The starting design was a 68-residue minibinder with three helices, modelled against a thermonuclease from Posidoniimonas corsicana. All structures and binding outcomes described here came from computation, and none from experiment.

Target sequence: MVLLACVLRVWDLAEQSGGPPPVAEGEHRVARVVDGDTLVLDTGVRVRLQGVDSPEAARDGLPAEPWAADATDFARRFVDHAGGVVRLTLTDERLDRYGRTLAFVWDGPQCLNELLVSEGLAQARLDYRFTGTMRRRLADAQRDAQDRAVGLWSRPPTPQPTDAQDAR

Starting binder: SILAILEKAFPKERAERKAKEAEELIKAYRSKDISPEEREEIEYRFRKLMVFIPEKEFEEFLRELRAA

Predicted starting complex, target first:
């Protein structure tokens, strides 16, 4: 009885604020992938992947940065492979300055944040506050990507004239 | 083979690079003095390497890796 009343009060306060409900840790359905480091949940909440920075998509007349489409496609495949439902773990820093929820994004034991770095599709950003375990894993993932020269750490492929004859 | 498995999930060139990495990890996994912690870390690296492989297929790969 008291627990139900408390839940209803929390719900009422969130609705009175006019914002979306607070994000809890656990499973969430993804409505769409905006780019390599940004998701939108079916509740409208925007999730920013903690500890990583993916290449910028095309915007404001600027072309996409190298690997931007690859990072977005990887994140979409991750969400699709998870069946559209991912698990969020939150950090001490709950929101960024734009109101996006900072999170690590999981499908079982797989962490999207770490996978993007391992694939060379995002840079690790270790100046944010989160656990030492995740900090170490992101740093190791970036070092491995650099050592193997993948993605961001590779030379961009140079189009060869004969290999490009089926376009266009 | 590892390459065949990876080609199911990745373009050929990326699958070939991943297969080379996998071969190096297998060699390290089977080294004489590997610790239990190093085995677990290598198994985690395989899980990342094979991220889009169906879970059942990955579990079968792990079973074979551990058995050798």
């Amino acid at each position: 009885m008291v627990l139900l009343a408390c839940v209803l009060r929390v719900w009422d306060l969130a609705e009175q604020s006019g914002g979306p409900p607070p994000v809890a840790e656990g499973e969430h359905r993804v409505a769409r992938v905006v780019d390599g480091d940004t998701l939108v949940l079916d509740t409208g909440v925007r999730v920013r992947l903690q500890g990583v920075d993916s290449p910028e998509a095309a915007r404001d007349g600027l072309p996409a940065e190298p690997w931007a489409a690859d990072a977005t496609d990887f994140a979409r495949r991750f969400v699709d492979h998870a069946g559209g439902v991912v698990r969020l773990t939150l950090t001490d820093e709950r929101l960024d300055r734009y109101g996006r929820t900072l999170a690590f994004v999981w499908d079982g034991p797989q962490c999207l944040n770490e996978l993007l770095v391992s694939e060379g599709l995002a840079q690790a950003r270790l100046d944010y506050r989160f656990t030492g375990t995740m900090r170490r894993r992101l740093a190791d993932a970036q070092r491995d990507a650099q050592d193997r020269a993948v993605g961001l750490w590779s030379r961009p492929p140079t189009p060869q004239p004969t290999d490009a004859q089926d376009a266009r | 083979s590892i390459l065949a498995i990876l080609e199911k999930a990745f373009p050929k060139e990326r699958a070939e690079r991943k297969a080379k990495e996998a071969e190096e990890l297998i060699k390290a996994y089977r080294s004489k003095d590997i610790s239990p912690e190093e085995r677990e870390e290598i198994e985690y690296r395989f899980r990342k390497l094979m991220v889009f492989i169906p879970e059942k297929e990955f579990e079968e790969f792990l079973r074979e890796l551990r058995a050798a």

The binder's second helix formed salt bridges from Arg14 and Lys18 to the target's Glu119, and from Glu21 to the target's Arg148. Its third helix lay along the target's Pro109, Gln110, Glu114 and Leu115, and the loop beyond it set Val51 and Phe52 against a largely hydrophobic patch around the target's Phe74. Each variant was built on the best design so far, called the template, and compared with it.

The first variant combined p.Ala9Gln and p.Glu41Tyr. Ala9, in the first helix, made a backbone hydrogen bond to the target's Arg77, while Glu41, in the third, had no regular partner. Predicted affinity was much lower. The binder could not be placed with confidence, so there were no new contacts to explain the loss.

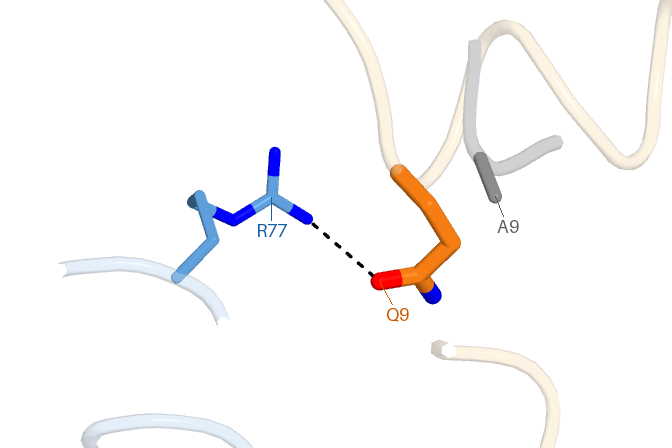
The p.Ala9Gln change near Arg77, with the old side chain in gray, the new one in orange and the target's residues in blue. Only one of the repeated predictions is pictured each time, with dashes for its possible hydrogen bonds; the text counts only contacts that most of the models share.

The same two positions were then given p.Ala9Leu and p.Glu41Gln, again replacing the alanine bonded to the target's Arg77 and the unpartnered glutamate. The modelled interaction got far weaker, and its geometry was uncertain. A backbone bond needs no particular side chain, so the original contact offered little explanation.

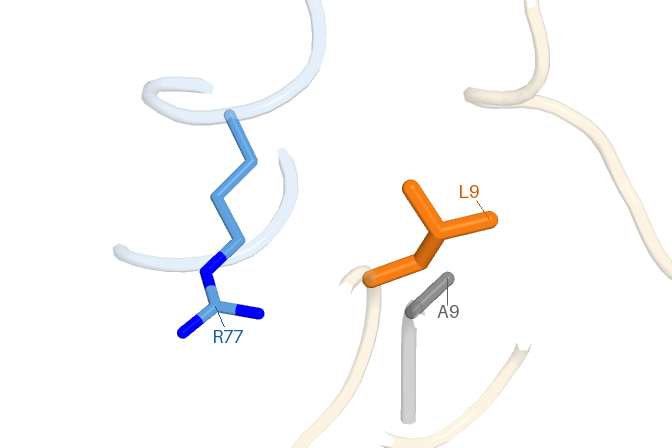
The p.Ala9Leu change beside the target's Arg77.

Next came p.Glu24Phe with p.Phe52Tyr. Glu24, in the second helix, had no lasting contact, whereas Phe52 rested against the target's Phe74, Arg77, Phe78 and His81 and bonded to His81 through its backbone. The pair was expected to reduce affinity sharply, and no reliable binding mode emerged. Tyrosine's hydroxyl may have been hard to accommodate in that patch, though the other change could also have mattered.

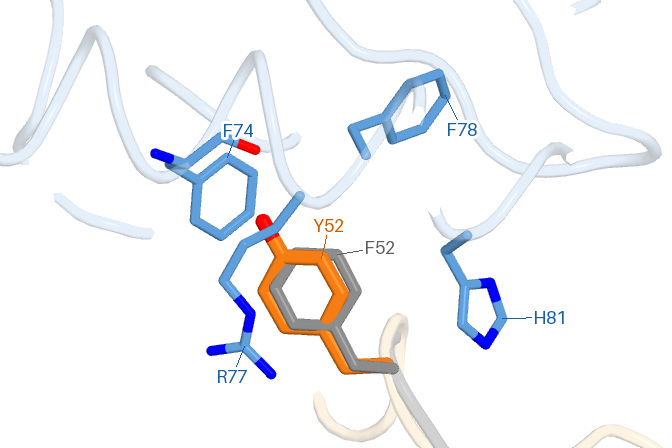
The p.Phe52Tyr change, overlaid on the template's pose, with the target's Phe74, Arg77, Phe78 and His81.

Another variant joined p.Arg47Phe to p.Phe52Ile. Arg47, in the third helix, leaned on the target's Pro109 and Gln110 and made a backbone hydrogen bond to the latter, and Phe52 occupied the aromatic patch. Predicted affinity fell steeply, with no trustworthy placement. A rigid ring at 47 or a side chain branching close to the backbone at 52 might have fitted poorly.

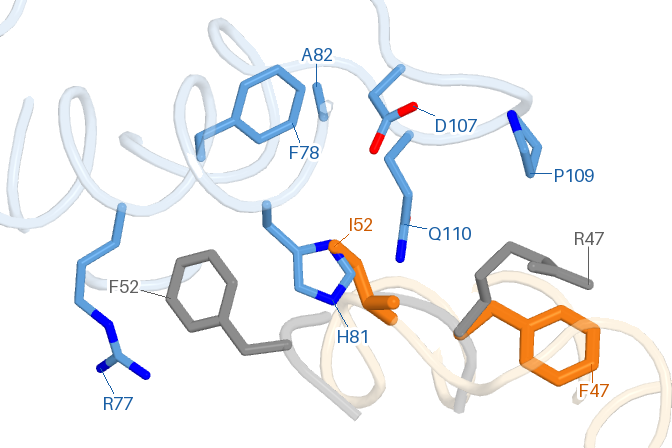
The p.Phe52Ile and p.Arg47Phe changes, overlaid on the template's pose, near the target's Phe78, His81, Pro109 and Gln110.

Pairing p.Glu41Ile with p.Arg47Phe replaced the free glutamate and the arginine beside the target's Pro109 and Gln110. The modelled interaction again became much weaker, and the arrangement was left in doubt. Phenylalanine at 47 was a shared suspect, although both changes swapped a charged side chain for a greasy one.

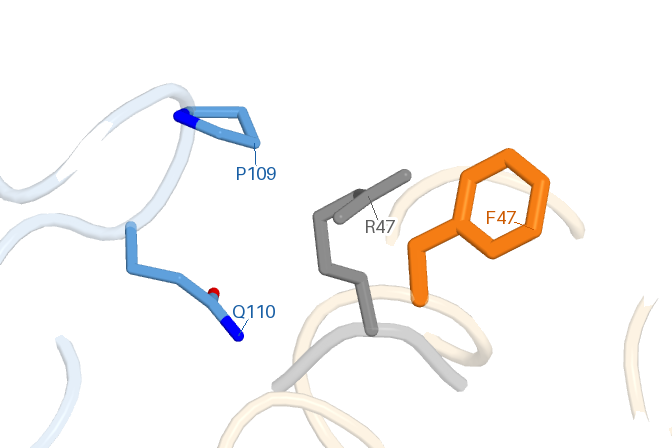
The p.Arg47Phe change, superimposed on the template's pose, beside the target's Pro109 and Gln110.

With p.Lys18Pro and p.Phe52Tyr, the residues replaced were a lysine bridging to the target's Glu119 and the phenylalanine among its Phe74, Arg77, Phe78 and His81. This was expected to reduce affinity greatly, and the complex was poorly defined. Proline cannot form that salt bridge and tends to disrupt helices, a plausible cost on top of any from the tyrosine.

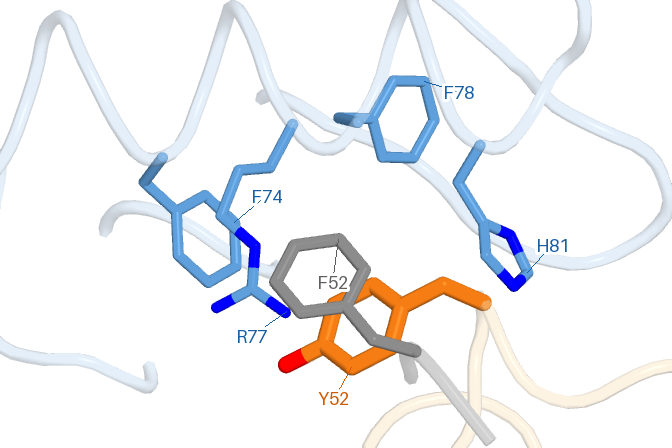
The p.Phe52Tyr change, placed on the template's pose, among the target's Phe74, Arg77, Phe78 and His81.

The p.Phe52Tyr change in the aromatic patch was also tried with p.Glu21Asp, which shortened the residue lying against the target's Arg148 and forming a salt bridge to it. Predicted affinity was far lower, with no dependable pose. Aspartate has less reach and favors helices less than glutamate. Tyr52 had now appeared in three large losses, though never alone.

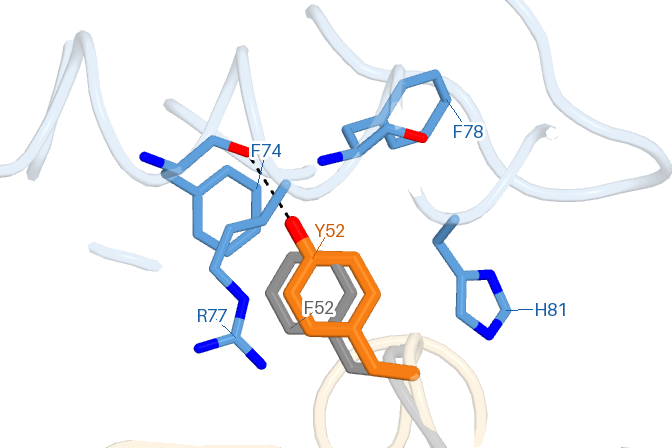
The p.Phe52Tyr change with the target's Phe74, Arg77, Phe78 and His81.

Both p.Arg14Leu and p.Glu24Arg fell in the second helix, where Arg14 bridged to the target's Glu119 and Glu24 had no steady partner. The modelled interaction got stronger. Neither new side chain held a consistent contact, the binder's Glu21 lost its salt bridge to the target's Arg148, and its Glu41 came near the like-charged Asp144's neighbor on the target, Asp140. The contacts therefore did not explain the gain. Both changes were carried forward in the new template.

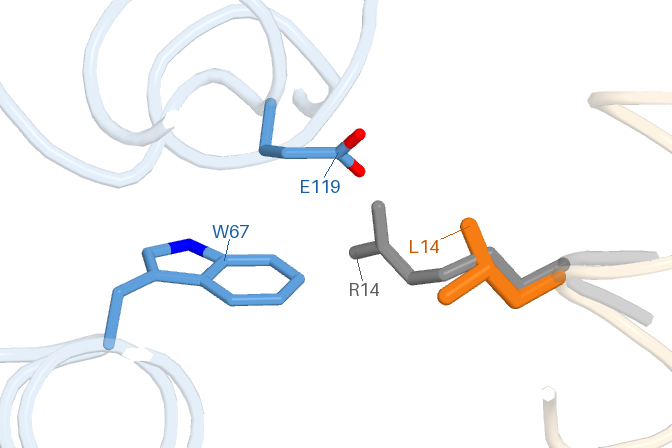
The p.Arg14Leu change near the target's Trp67 and Glu119.

On this template, p.Ala9Phe was combined with p.Glu21Asp. Ala9 still bonded to the target's Arg77, and Glu21 lay against its Arg148, close to the negative charge of its Asp144. Predicted affinity dropped a long way, and the binder's position was uncertain. The bulky ring may have crowded the interface, while aspartate would have kept any repulsion and offered less surface for packing.

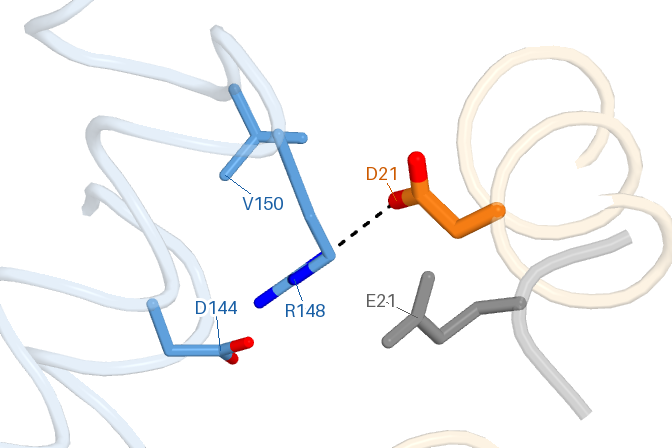
The p.Glu21Asp change near the target's Asp144, Arg148 and Val150.

The next pair was p.Arg17Gln and p.Lys48Val. Arg17, in the second helix, donated a hydrogen bond to the backbone of the target's Ala149. Lys48, in the third, lay along the target's Glu114 and Leu115 and formed a salt bridge with Glu114. The modelled interaction was much weaker. Gln17 only grazed the target's Arg148, Ala149 and Val150, and Val48 kept just the Leu115 contact. Both replacements were shorter and uncharged, and the two lost polar links probably contributed.

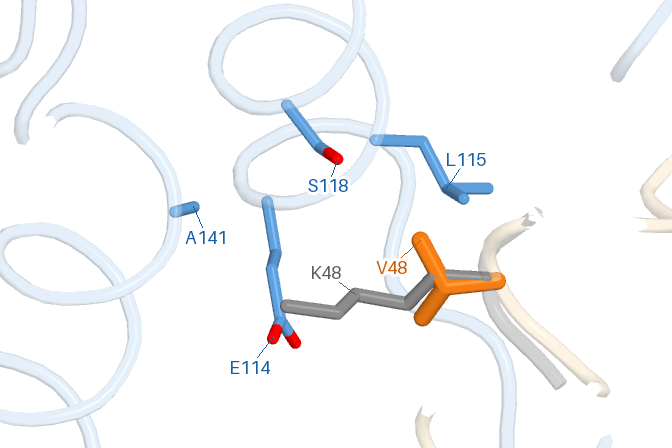
The p.Lys48Val change with the target's Glu114, Leu115 and Ser118.

In the variant with p.Lys48Ile and p.Phe52Leu, aliphatic side chains replaced the lysine paired with the target's Glu114 and the ring beside its Phe74 and Phe78. These changes were expected to reduce affinity heavily, and no credible pose was found. Isoleucine could not preserve the salt bridge, but its effect could not be separated from the leucine's.

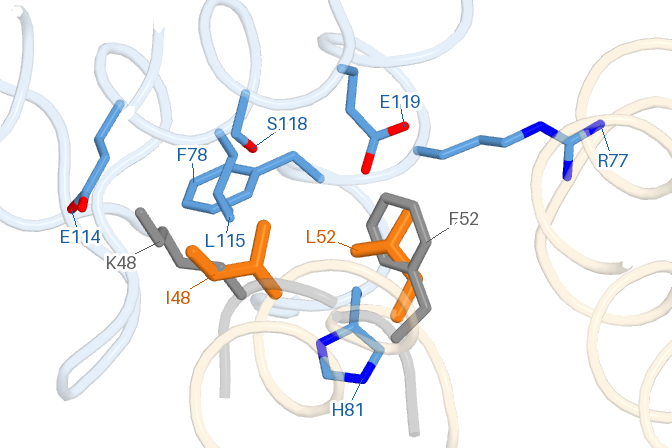
The p.Phe52Leu and p.Lys48Ile changes near the target's Phe78, His81, Glu114 and Leu115.

Then p.Glu21Tyr was tested with p.Arg47Phe, replacing the glutamate against the target's Arg148 and the arginine against its Pro109 and Gln110. Predicted affinity was much lower, and the placement unreliable. Removing the acid near the target's Asp144 brought no rescue. Phe47 had now accompanied three different partners in large losses, hinting that a ring was a poor fit there.

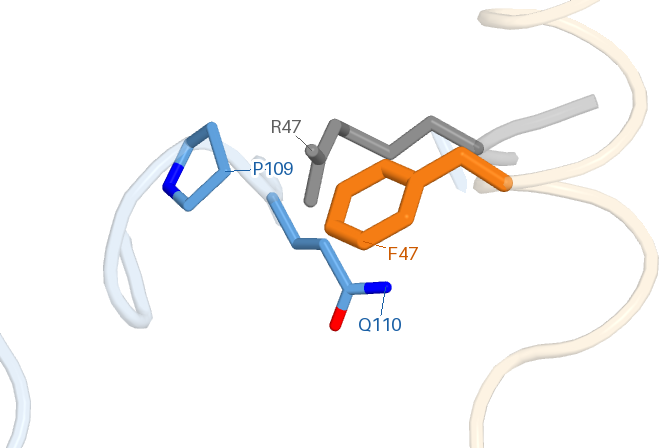
The p.Arg47Phe change next to the target's Pro109 and Gln110.

A further variant carried p.Ala9Glu and p.Arg47Leu, at the residues making backbone hydrogen bonds to the target's Arg77 and Gln110, respectively. Predicted affinity was essentially unchanged. Glu9 kept its backbone bond and added a salt bridge to Arg77, while Leu47 retained the arginine's contacts with Pro109 and Gln110. This suggested that position 47 did not need a charge and that 9 could accept a longer side chain, although opposing effects might have cancelled. Neither change was kept.

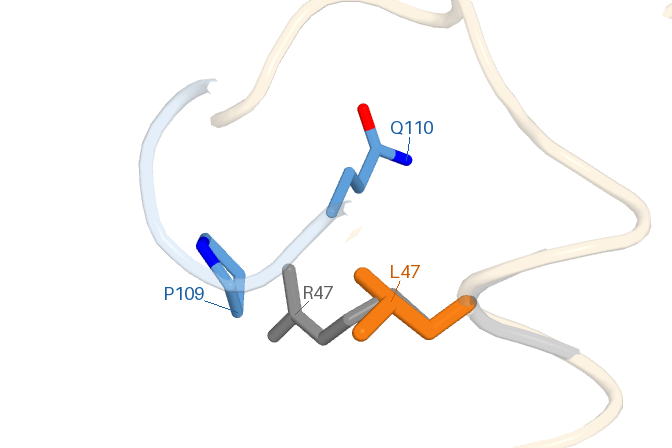
The p.Arg47Leu change beside the target's Pro109 and Gln110.

The neighboring changes p.Arg17Tyr and p.Lys18Tyr replaced the residues that reached the target's Ala149 backbone and Glu119. The modelled interaction weakened drastically, leaving no well-defined complex. Two stiff, neutral rings were probably poor substitutes for flexible, positive side chains facing a carbonyl and a carboxylate.

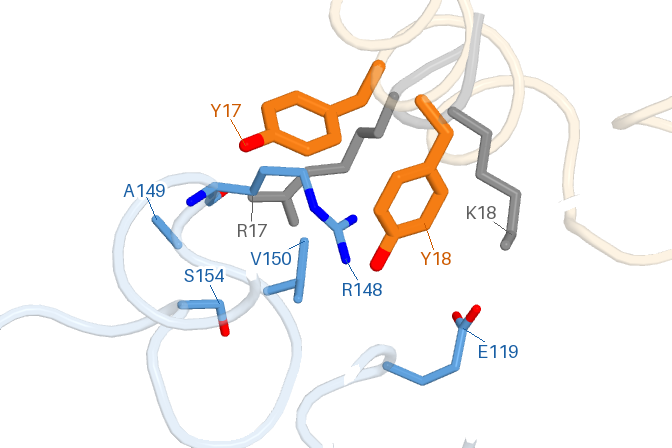
The p.Arg17Tyr and p.Lys18Tyr changes, overlaid on the template's pose, near the target's Glu119, Arg148, Ala149 and Val150.

Next, p.Ala9Asp and p.Lys48Leu altered the alanine bonded to the target's Arg77 and the lysine against its Glu114 and Leu115. They were expected to reduce affinity by a wide margin, and the pose was uncertain. Leucine, like valine and isoleucine, lacked the charge to pair with Glu114, and aspartate may also have unsettled the first helix.

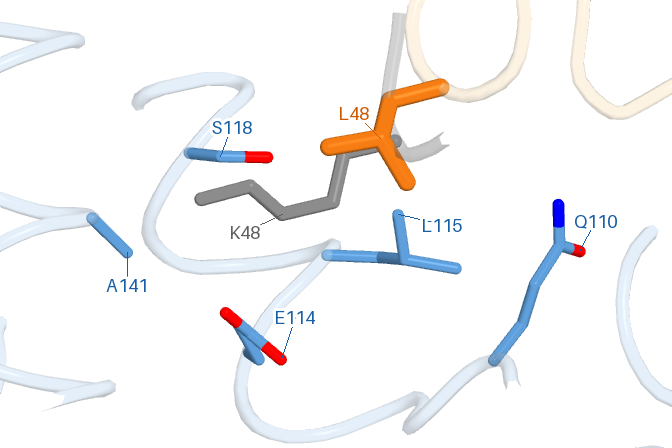
The p.Lys48Leu change with the target's Glu114, Leu115 and Ser118.

The third helix received both p.Tyr44His and p.Lys48Trp. Tyr44 touched the target's Glu114 and Arg137 and hydrogen-bonded to Glu114, which was also Lys48's salt-bridge partner. Predicted affinity was far lower, with no convincing placement. Disturbing both links to one glutamate was a plausible cause, and tryptophan's bulk may have added to it.

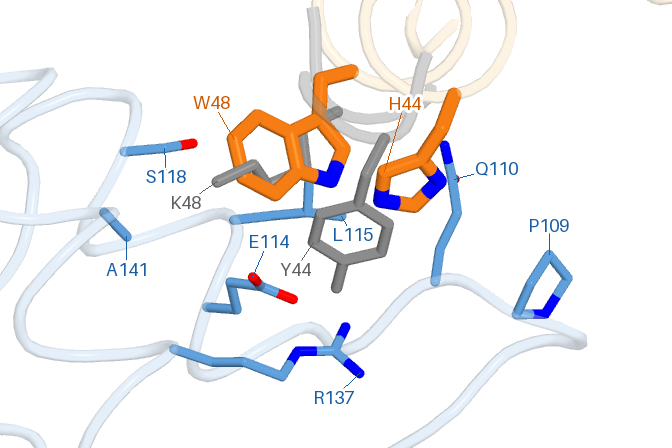
The p.Lys48Trp and p.Tyr44His changes around the target's Glu114, Leu115 and Arg137.

Another variant paired p.Glu13Arg with p.Phe52Leu. Glu13, in the second helix, had no persistent contact, while Phe52 met the target's Phe74, Arg77, Phe78 and His81. The modelled interaction got much stronger. Arg13 lay against the target's Trp67 and formed a salt bridge with its Asp70, and Leu52 kept all four neighbors, though not the backbone bond to His81.

The binder also shifted. Its Lys8 took over from Ala9 in bonding to the target's Arg77, and its Phe10 and Pro11 gained contacts with the target's Phe74 and Asp70, respectively. The binder's Glu21 left the target's Arg148, and its Glu41 moved away from the target's Asp140. Reversing the charge near an aspartate was an appealing explanation, but neither change was tested alone. Leu52's earlier loss alongside Ile48 evidently had not ruled it out. This variant became the template.

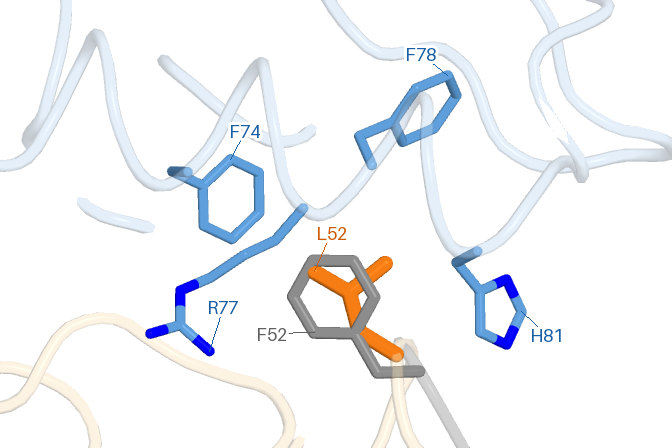
The p.Phe52Leu change among the target's Phe74, Arg77, Phe78 and His81.

From there, p.Pro11Ile and p.Leu52His altered two loops. Pro11 nestled against the target's Asp70, Asp73, Phe74 and Arg77, and Leu52 sat in the aromatic patch. Predicted affinity fell sharply, and the binding mode became doubtful. Proline may have held its loop in a useful shape, while histidine was probably too polar for the patch.

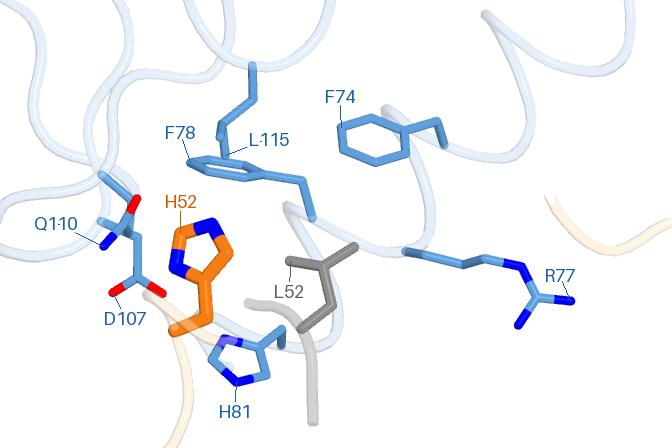
The p.Leu52His change, overlaid on the template's pose, with the target's Phe74, Arg77, Phe78 and His81.

The pair p.Arg13Met and p.Pro54Ala replaced the arginine engaging the target's Trp67 and Asp70 and a loop proline that only brushed its His81. This was expected to reduce affinity substantially, and no reliable pose remained. Methionine could not supply the salt bridge, which fitted a role for charge at 13, although alanine may also have loosened the loop.

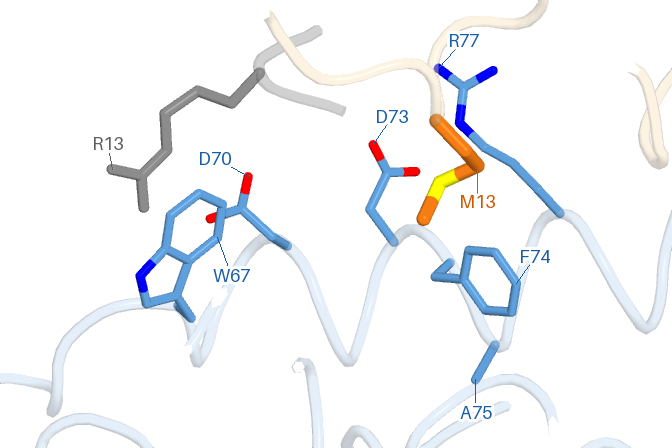
The p.Arg13Met change, superimposed on the template's pose, near the target's Trp67, Asp70 and Phe74.

The best design overall carried p.Glu13Arg, p.Arg14Leu, p.Glu24Arg and p.Phe52Leu. Its predicted affinity was far higher than the starting design's, and its interface was modelled with confidence.

Final binder: SILAILEKAFPKRLAERKAKEAERLIKAYRSKDISPEEREEIEYRFRKLMVLIPEKEFEEFLRELRAA

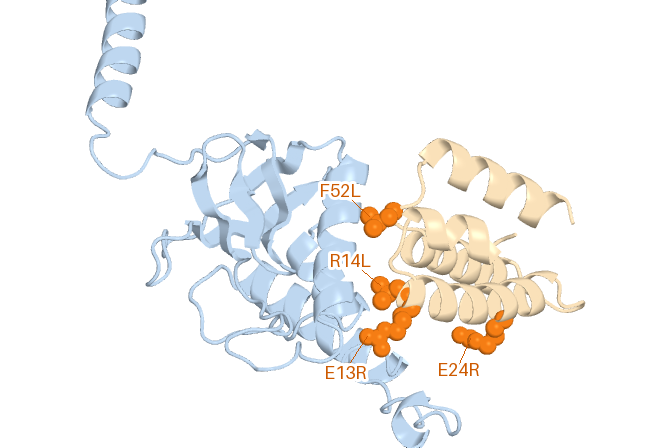
The final complex, with the target in pale blue, the binder in pale orange and the side chains that differ from the start as orange spheres.

For this target, the predictions favored hydrophobic cover around Phe74. In the final model, the binder's Phe10, Pro11, Leu14 and Leu52 all met that ring, with Leu14 now also reaching the target's Trp67, Glu119 and Leu121. The binder's Val51 covered the target's Gln110 and Leu115. Backbone hydrogen bonds ran from binder residues 7 and 8 to the target's Arg77, and from 53 to its His81.

Around that patch, the predictions favored long, positive binder side chains: Arg13 for the target's Trp67 and Asp70, Arg17 for the backbone of its Arg148 and Ala149, and Lys18 for its Glu119. Lysine also fared better than hydrophobic replacements at binder position 48 in the earlier pose, although it was not among the final contacts. Since every change came in a pair, the cautions were tentative, but the predictions argued against neutralizing those positive residues, replacing Pro11, or placing phenylalanine at 47, aspartate at 21 or a polar ring at 52.